Researcher: A phenylalanine sits in a loop of our target, an EfeO-type cupredoxin-like domain-containing protein, right beside an aspartate. A nanobody is modelled against that site.

The target: MVKRALAIAGLALSLTMTQALLAASAWAETPTFTLTFKEDGTFEPQRLEVPAGRFKINLINESKVPVEFESLPLRKEKVLGPGLSSFLVFKISKPGEYPFFDDFHQSVKGTLVVKPAQ

The starting nanobody: QVQLQESGGGLVQAGGSLRLSCAASGSTVGDYPVTWYRQAPGKQREWVATMLSDGEIFYASSVEGRFTLSRDNAKNTVYLQMNSLKPEDTAVYYCNLKRRGLHYWGQGTQVTVSS

Predicted structure:
Amino acid sequence: MVKRALAIAGLALSLTMTQALLAASAWAETPTFTLTFKEDGTFEPQRLEVPAGRFKINLINESKVPVEFESLPLRKEKVLGPGLSSFLVFKISKPGEYPFFDDFHQSVKGTLVVKPAQ
Amino acid sequence: QVQLQESGGGLVQAGGSLRLSCAASGSTVGDYPVTWYRQAPGKQREWVATMLSDGEIFYASSVEGRFTLSRDNAKNTVYLQMNSLKPEDTAVYYCNLKRRGLHYWGQGTQVTVSS
């Protein structure tokens, strides 16, 4: 009885750890990246690598003026007021390089580099 | 064709008020961001205020509390009410409408604030 109870307890722990690992995998968050608009009118990174599929880009405006993420081929844009943060969610199936810019500081250009999904 | 016409500029003494208008045709002001900029002689263009399509408004710190943006959708016009004007506010004021990655500009209206 005691040895069978210990074996059952050990099996229950093994199943619990296995289920926790599977649950953790199922709860994996959308791949998330950050684009920061700086006080000098630039942003970083200028080349942002992301996987194809669904992903999120956090947008942070550290400047005292409005800024924007804008990509003409993606038809995606978001304006951020001074000092604010926001985000965009993307769903892009086709790998490639997609230009973007800040329409309030058009001289600085960026590239969203969409890699093939794993 | 989108066209913007600014009006309402002029000469005013310090402490006075002016109301600028930006009337649009060929696009609806309520659907796109509208921005006021200003440029004094020999200076770079300075951002003044922006109204987003959802009605959210941002002001430059130098004008906050003194300038107020508003919109009249029936007249397709954005207004910049400028109160407590200072000599530093002297500039040509430009209206900008951003539509689908394109910027449309008016010709500007001169504001001169005498001390």
């Amino acid at each position: 009885m005691v040895k069978r109870a210990l074996a059952i307890a050990g099996l229950a722990l093994s199943l619990t750890m296995t289920q926790a690992l599977l649950a953790a995998s199922a709860w994996a968050e959308t791949p998330t990246f950050t684009l920061t608009f700086k006080e000098d009118g630039t942003f970083e990174p200028q080349r942002l690598e992301v996987p194809a599929g669904r992903f999120k880009i956090n947008l942070i405006n550290e400047s005292k003026v409005p800024v924007e993420f804008e990509s003409l081929p993606l038809r995606k844009e978001k304006v951020l007021g001074p000092g604010l943060s926001s985000f965009l969610v993307f769903k892009i199936s086709k790998p490639g390089e997609y230009p973007f810019f800040d329409d309030f500081h058009q001289s600085v250009k960026g590239t969203l580099v969409v890699k093939p999904a794993q | 064709q989108v066209q913007l016409q600014e009006s309402g500029g002029g000469l005013v003494q310090a402490g006075g008020s002016l109301r600028l208008s930006c009337a649009a045709s060929g696009s609806t002001v309520g659907d796109y961001p509208v921005t006021w900029y200003r440029q004094a002689p020999g200076k770079q263009r300075e951002w003044v205020a922006t109204m987003l399509s959802d009605g959210e408004i941002f002001y430059a710190s130098s004008v906050e509390g003194r300038f107020t943006l508003s919109r009249d959708n029936a007249k397709n016009t954005v207004y910049l009410q400028m109160n407590s004007l200072k000599p530093e506010d002297t500039a040509v004021y430009y209206c900008n409408l951003k539509r689908r990655g394109l910027h449309y500009w008016g010709q500007g209206t001169q504001v001169t604030v005498s001390s």

Modeller: Every structure and change in binding here is computed, not measured. Numbering runs sequentially along each chain, with no antibody scheme. That pair is the target's Phe104 and Asp103. The binder's CDR3 faces Asp103, Glu68 and Glu70, while its framework Trp47 lies against Val65, Pro66 and Pro82.

Researcher: The binder's Thr35, in CDR1, grazes the target's Phe104. Would p.Thr35Ile strengthen binding?

Modeller: Yes, it is predicted to, and this mutant becomes the baseline. Ile35 rests against Phe104, probably offering the ring more nonpolar surface.

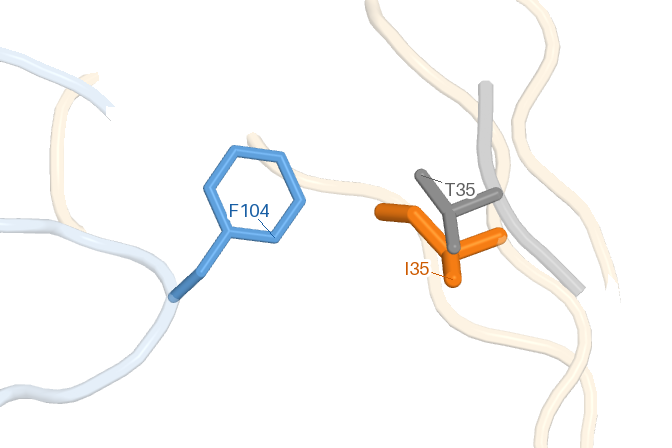
The p.Thr35Ile substitution beside Phe104, with the old side chain gray, the new one orange and target residues blue. Throughout, dashed lines are the polar contacts of just the one model drawn; the text counts only contacts that most of the models share.

Researcher: Pro33, also in CDR1, has no lasting target contact. Is p.Pro33Ile expected to enhance or reduce affinity?

Modeller: It is expected to enhance it greatly, and is carried forward. Ile33 only brushes the target's Glu68 and Val79, too little to explain so much. Replacing proline may also relax the backbone.

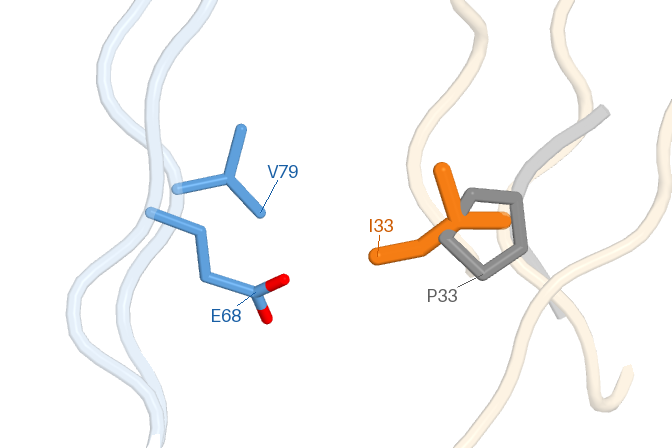
The p.Pro33Ile substitution with Glu68 and Val79.

Researcher: In CDR2, Phe58 covers the target's Gly81 and Pro82. In CDR3, Lys98 forms salt bridges with Glu68, Glu70 and Asp103 and leans on Asp103 and Phe104, while Arg100 skims Glu70, Leu72 and Glu77. Does p.Phe58Gln/p.Lys98Gln/p.Arg100His improve on the baseline?

Modeller: No, it's a large predicted step backward. The binder shifts, with Gln58 hydrogen-bonding to the backbone of Val79 and Gly81, Gln98 to Glu68, and His100 to Glu70. These bonds may not repay the lost ring and salt bridges, but no single substitution can be blamed.

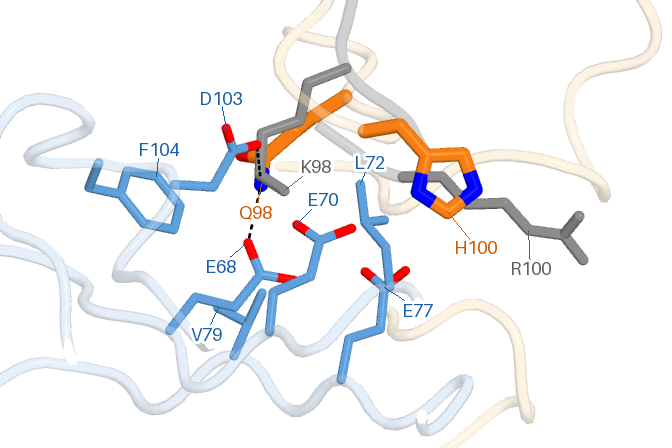
The p.Lys98Gln/p.Arg100His substitutions with Glu68, Glu70, Asp103 and Phe104.

Researcher: The backbone of Gly101, in CDR3, hydrogen-bonds to the target's Glu70. Explain what p.Gly101Arg does.

Modeller: It impairs predicted binding. Arg101 reaches the target's Leu72 and Phe101, but the Glu70 bond goes, as does one from the binder's His103 to the Asp103 backbone. The loop may need glycine's flexibility.

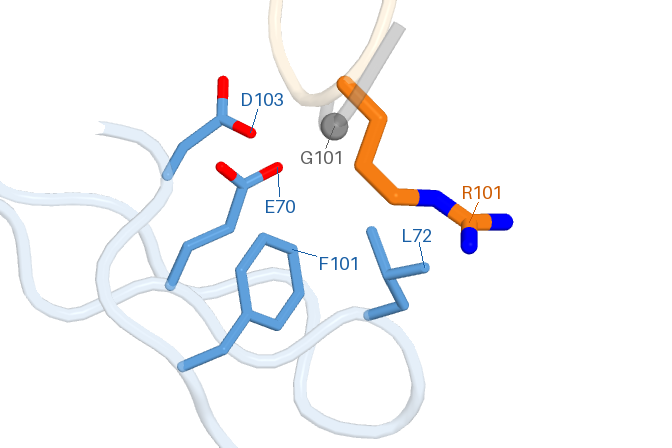
The p.Gly101Arg substitution with Glu70, Leu72, Phe101 and Asp103.

Researcher: Would p.Lys98His, at the lysine bridging those target acids, be a gain or a loss?

Modeller: Neither, by prediction, so Lys98 stays. His98 gives up the salt bridges but hydrogen-bonds to Glu68 and still lies against Asp103 and Phe104. The binder's Thr50 settles against Phe104 and its His103 against Gln106, perhaps compensating.

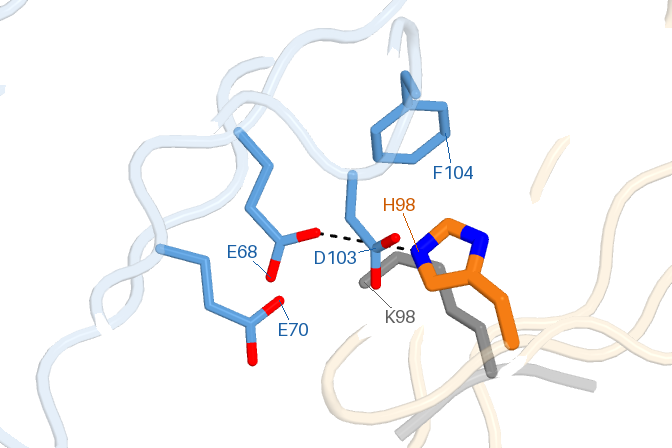
The p.Lys98His substitution with Glu68, Glu70, Asp103 and Phe104.

Researcher: Leu52, in CDR2, rests on the target's Val79, while Arg100 and Gly101 meet Glu70. Rank p.Leu52Phe/p.Arg100Tyr/p.Gly101Gln against the baseline.

Modeller: The baseline is predicted to bind far more strongly. The mutant finds no reliable placement, so its contacts are unknown. Crowding at 52 or the loss of glycine could contribute.

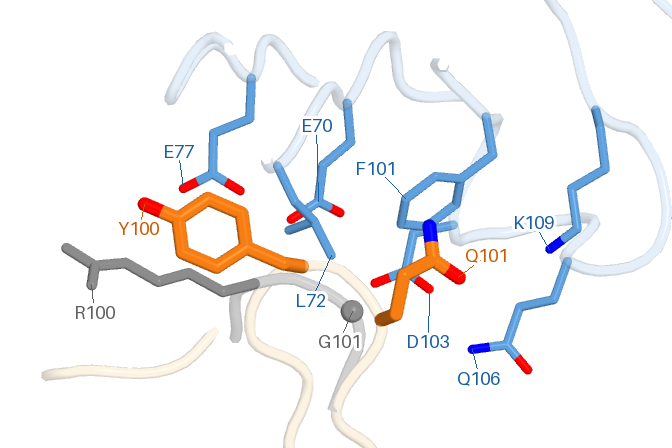
The p.Arg100Tyr/p.Gly101Gln substitutions laid onto the earlier pose, near Glu70, Leu72 and Asp103.

Researcher: If the binder carried p.Phe58Glu, replacing the ring over Gly81 and Pro82, would binding strengthen?

Modeller: No, it is predicted to weaken sharply. Glu58 hydrogen-bonds to the Gly81 backbone and touches Leu84, but leaves Pro82. The binder's Trp47 also loses Val65, and its His103 loses Asp103. A carboxylate seems a poor cover for this nonpolar patch.

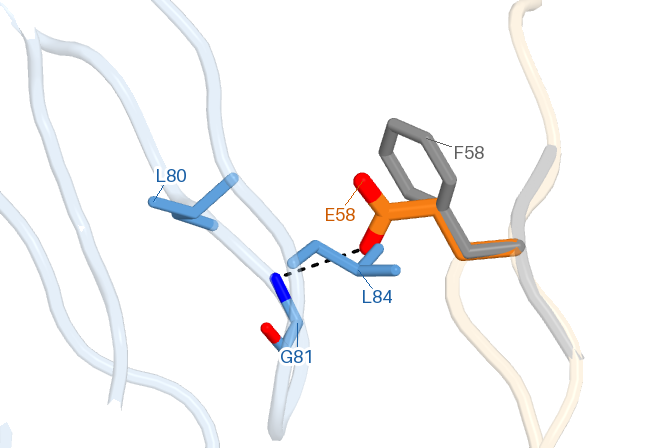
The p.Phe58Glu substitution with Leu80, Gly81 and Leu84, the old binder laid onto the new pose.

Researcher: Ser53, in CDR2, makes no persistent contact. Should p.Ser53Thr enhance or reduce affinity?

Modeller: It is expected to do neither, and isn't adopted here. Thr53 stays clear of the target too.

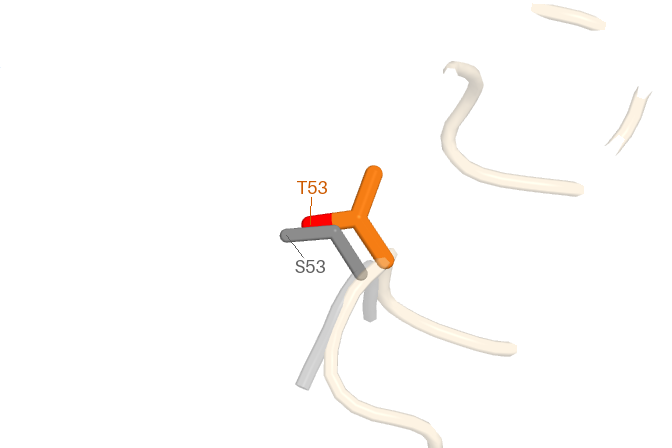
The p.Ser53Thr substitution, with no target residue close enough to draw.

Researcher: Thr50, in CDR2, lightly touches the target's Pro66 and Phe104; Leu52 sits on Val79, and Arg100 skims Leu72. Is p.Thr50Tyr/p.Leu52Met/p.Arg100Asn an improvement?

Modeller: No, it's a major predicted setback. The binder docks differently, with Tyr50 on the target's Leu72 and Pro73, Met52 on Phe101 and Lys109, and Asn100 bonded through its backbone to Asp103. Tyrosine may not fit the original arrangement, though it isn't tested alone.

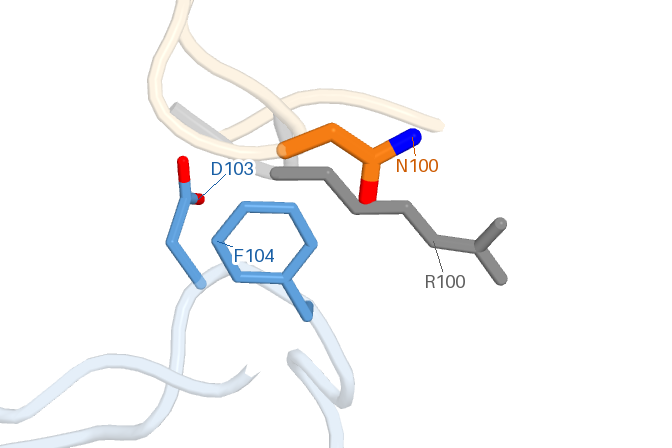
The p.Arg100Asn substitution with Asp103 and Phe104, the old binder laid onto the new pose.

Researcher: Asp31, in CDR1, has no regular partner on the target. What does p.Asp31Leu do?

Modeller: It leaves predicted binding about the same, so Asp31 stays. Leu31 also finds nothing to hold.

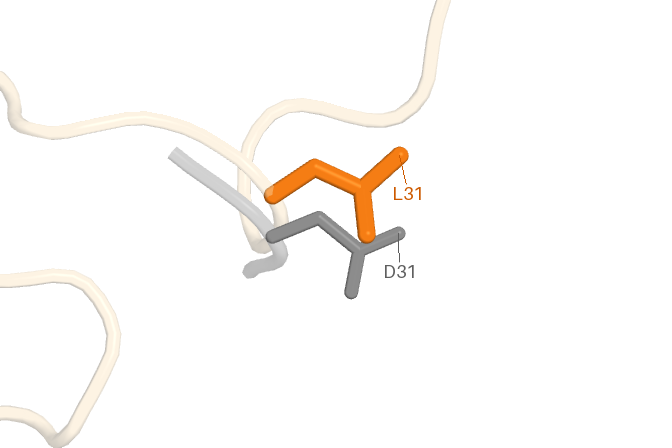
The p.Asp31Leu substitution, with no target residue within drawing range.

Researcher: Back to Phe58, over Gly81 and Pro82. Is p.Phe58Tyr a gain or a loss?

Modeller: Neither is predicted, and the baseline stands. Tyr58 keeps those contacts and adds Leu84. The shared ring probably does the work.

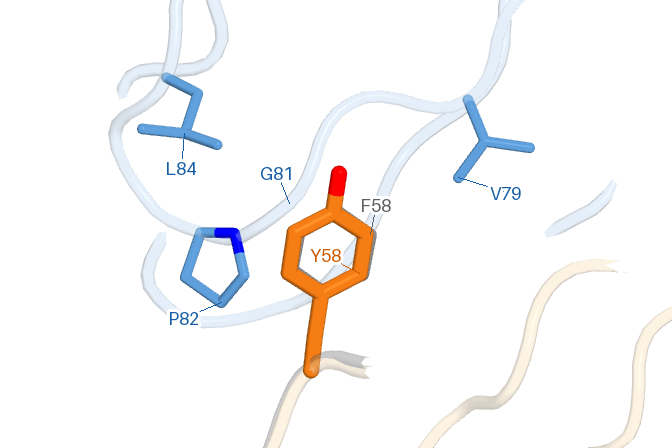
The p.Phe58Tyr substitution with Val79, Gly81, Pro82 and Leu84.

Researcher: Thr50 grazes Phe104, Lys98 pairs with the target's acids, and Arg100 skims their edge. How does p.Thr50Val/p.Lys98Glu/p.Arg100Ile rank against the baseline?

Modeller: The baseline is far stronger in the predictions, and the mutant has no trustworthy docking. Glu98 would put negative charge among acids, a plausible cause, though the substitutions aren't separated.

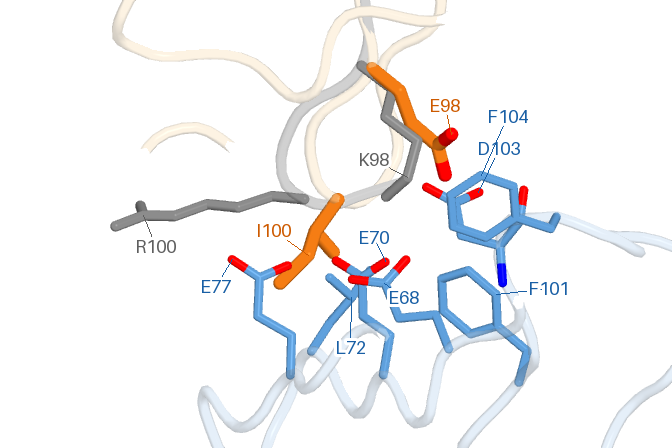
The p.Lys98Glu/p.Arg100Ile substitutions laid onto the earlier pose, near Glu68, Glu70 and Asp103.

Researcher: Ile35 rests on Phe104, Ser53 is free, and Lys98 holds its salt bridges. Would p.Ile35Thr/p.Ser53Thr/p.Lys98His strengthen binding?

Modeller: Yes, it is predicted to, and this is the new baseline. Thr35 only grazes Phe104, and Thr53 stays free. His98 hydrogen-bonds to Glu68 and lies against Asp103 and Phe104, while the binder's Thr50 gains Phe104 and its His103 gains Gln106. Alone, the substitutions at 53 and 98 are neutral, and isoleucine beats threonine in the starting design. The residues around Phe104 may depend on one another, but the contacts don't settle it.

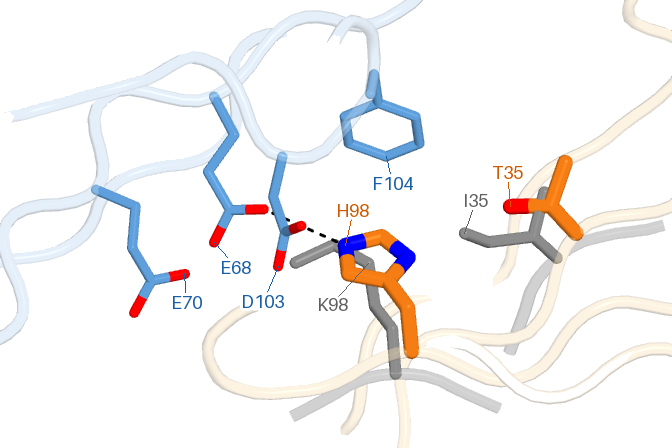
The p.Ile35Thr/p.Lys98His substitutions with Glu68, Glu70, Asp103 and Phe104.

Researcher: Arg99, in CDR3, hardly reaches the target's Asp103. Is p.Arg99His expected to raise or lower affinity?

Modeller: Neither is expected, so Arg99 remains. His99 is just as marginal a contact.

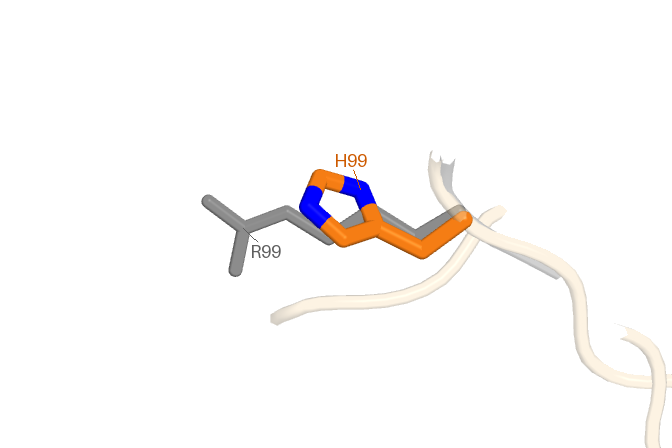
The p.Arg99His substitution, with no target residue near enough to show.

Researcher: Leu52 still sits on Val79. Does p.Leu52Tyr improve on the baseline?

Modeller: No, predicted binding falls a long way, and the mutant can't be placed with confidence. The spot probably suits a compact aliphatic side chain better than a bulky ring.

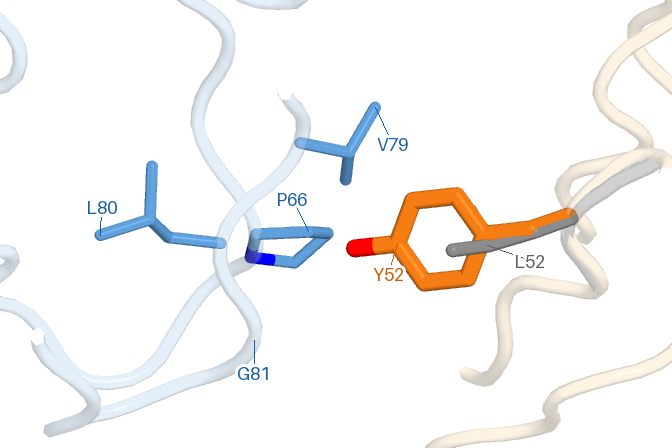
The p.Leu52Tyr substitution laid onto the earlier pose, near Pro66, Val79, Leu80 and Gly81.

Researcher: Arg100 now lies along the target's Leu72. Explain what p.Arg100Lys does.

Modeller: Predicted binding is essentially unchanged, and arginine is kept. Lys100 also lies along Leu72, presumably through a similar hydrocarbon stem.

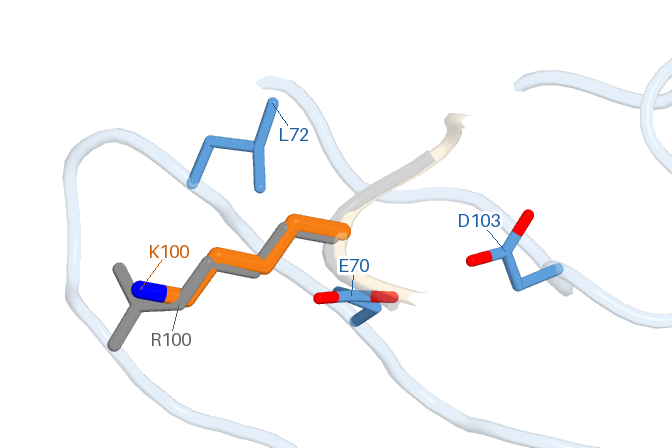
The p.Arg100Lys substitution with Glu70, Leu72 and Asp103.

Researcher: Would p.Phe58Arg, at the ring covering Gly81 and Pro82, be a gain or a loss?

Modeller: A predicted loss. Arg58 only brushes Gly81 and Leu84. With either charge faring worse and tyrosine level, this patch appears to want an aromatic face.

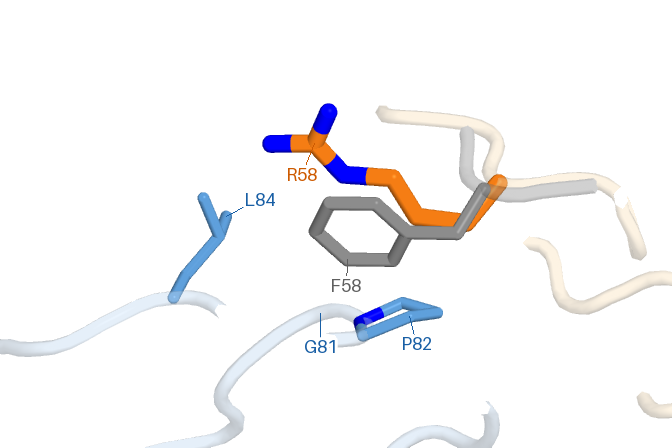
The p.Phe58Arg substitution with Gly81, Pro82 and Leu84.

Researcher: Returning to Arg100 on Leu72, rank p.Arg100His against the baseline.

Modeller: Their predicted binding looks equivalent, so the baseline holds. His100 keeps Leu72 and hydrogen-bonds to Glu70 and Glu77, but the binder's His98 loses its bond to Glu68, perhaps cancelling the benefit.

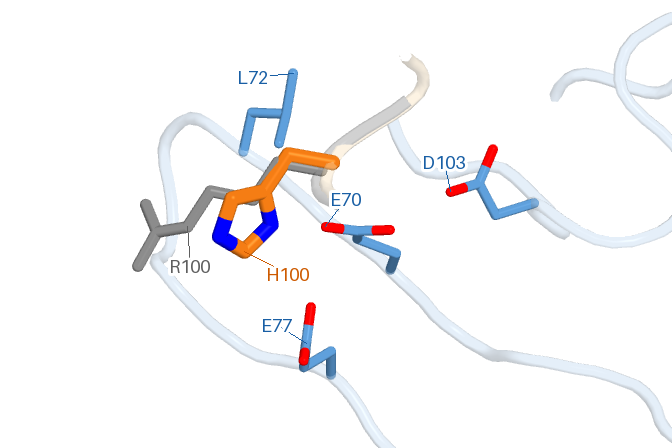
The p.Arg100His substitution with Glu70, Leu72, Glu77 and Asp103.

Researcher: Which design comes out best overall?

Modeller: The one carrying p.Pro33Ile/p.Ser53Thr/p.Lys98His, with Thr35 restored. It is predicted to bind far better than the start, with a confidently modelled interface.

Its sequence: QVQLQESGGGLVQAGGSLRLSCAASGSTVGDYIVTWYRQAPGKQREWVATMLTDGEIFYASSVEGRFTLSRDNAKNTVYLQMNSLKPEDTAVYYCNLHRRGLHYWGQGTQVTVSS

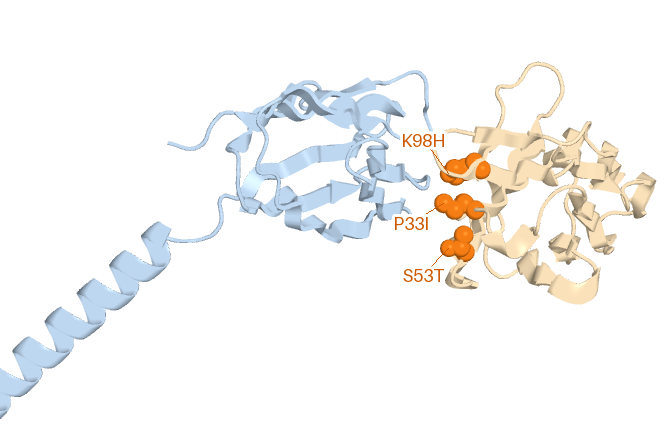
The final complex, with the target pale blue, the binder pale orange and side chains that differ from the start as orange spheres.

Researcher: So what does this target want from a binder?

Modeller: The predictions favor nonpolar cover on one side: the binder's Trp47 over Val65, Pro66 and Pro82, leucine at 52 on Val79, and phenylalanine or tyrosine at 58 over Gly81 and Pro82. They also favor isoleucine over proline at 33, despite its sparse contacts.

On the acidic side, they favor histidine or lysine at 98 facing Glu68, Asp103 and Phe104, with the best design combining His98 with Thr35 and Thr50. The binder's Gly101 and His103 hydrogen-bond to the target's Asp103, and both also meet Gln106. Position 100 accepts arginine, lysine or histidine against Leu72, and the single substitutions at 31, 53 and 99 matter little.

They disfavor charge at 58, tyrosine at 52 and arginine at 101. An acid at 98 and a large ring at 50 also look risky, though that evidence comes only from combined substitutions.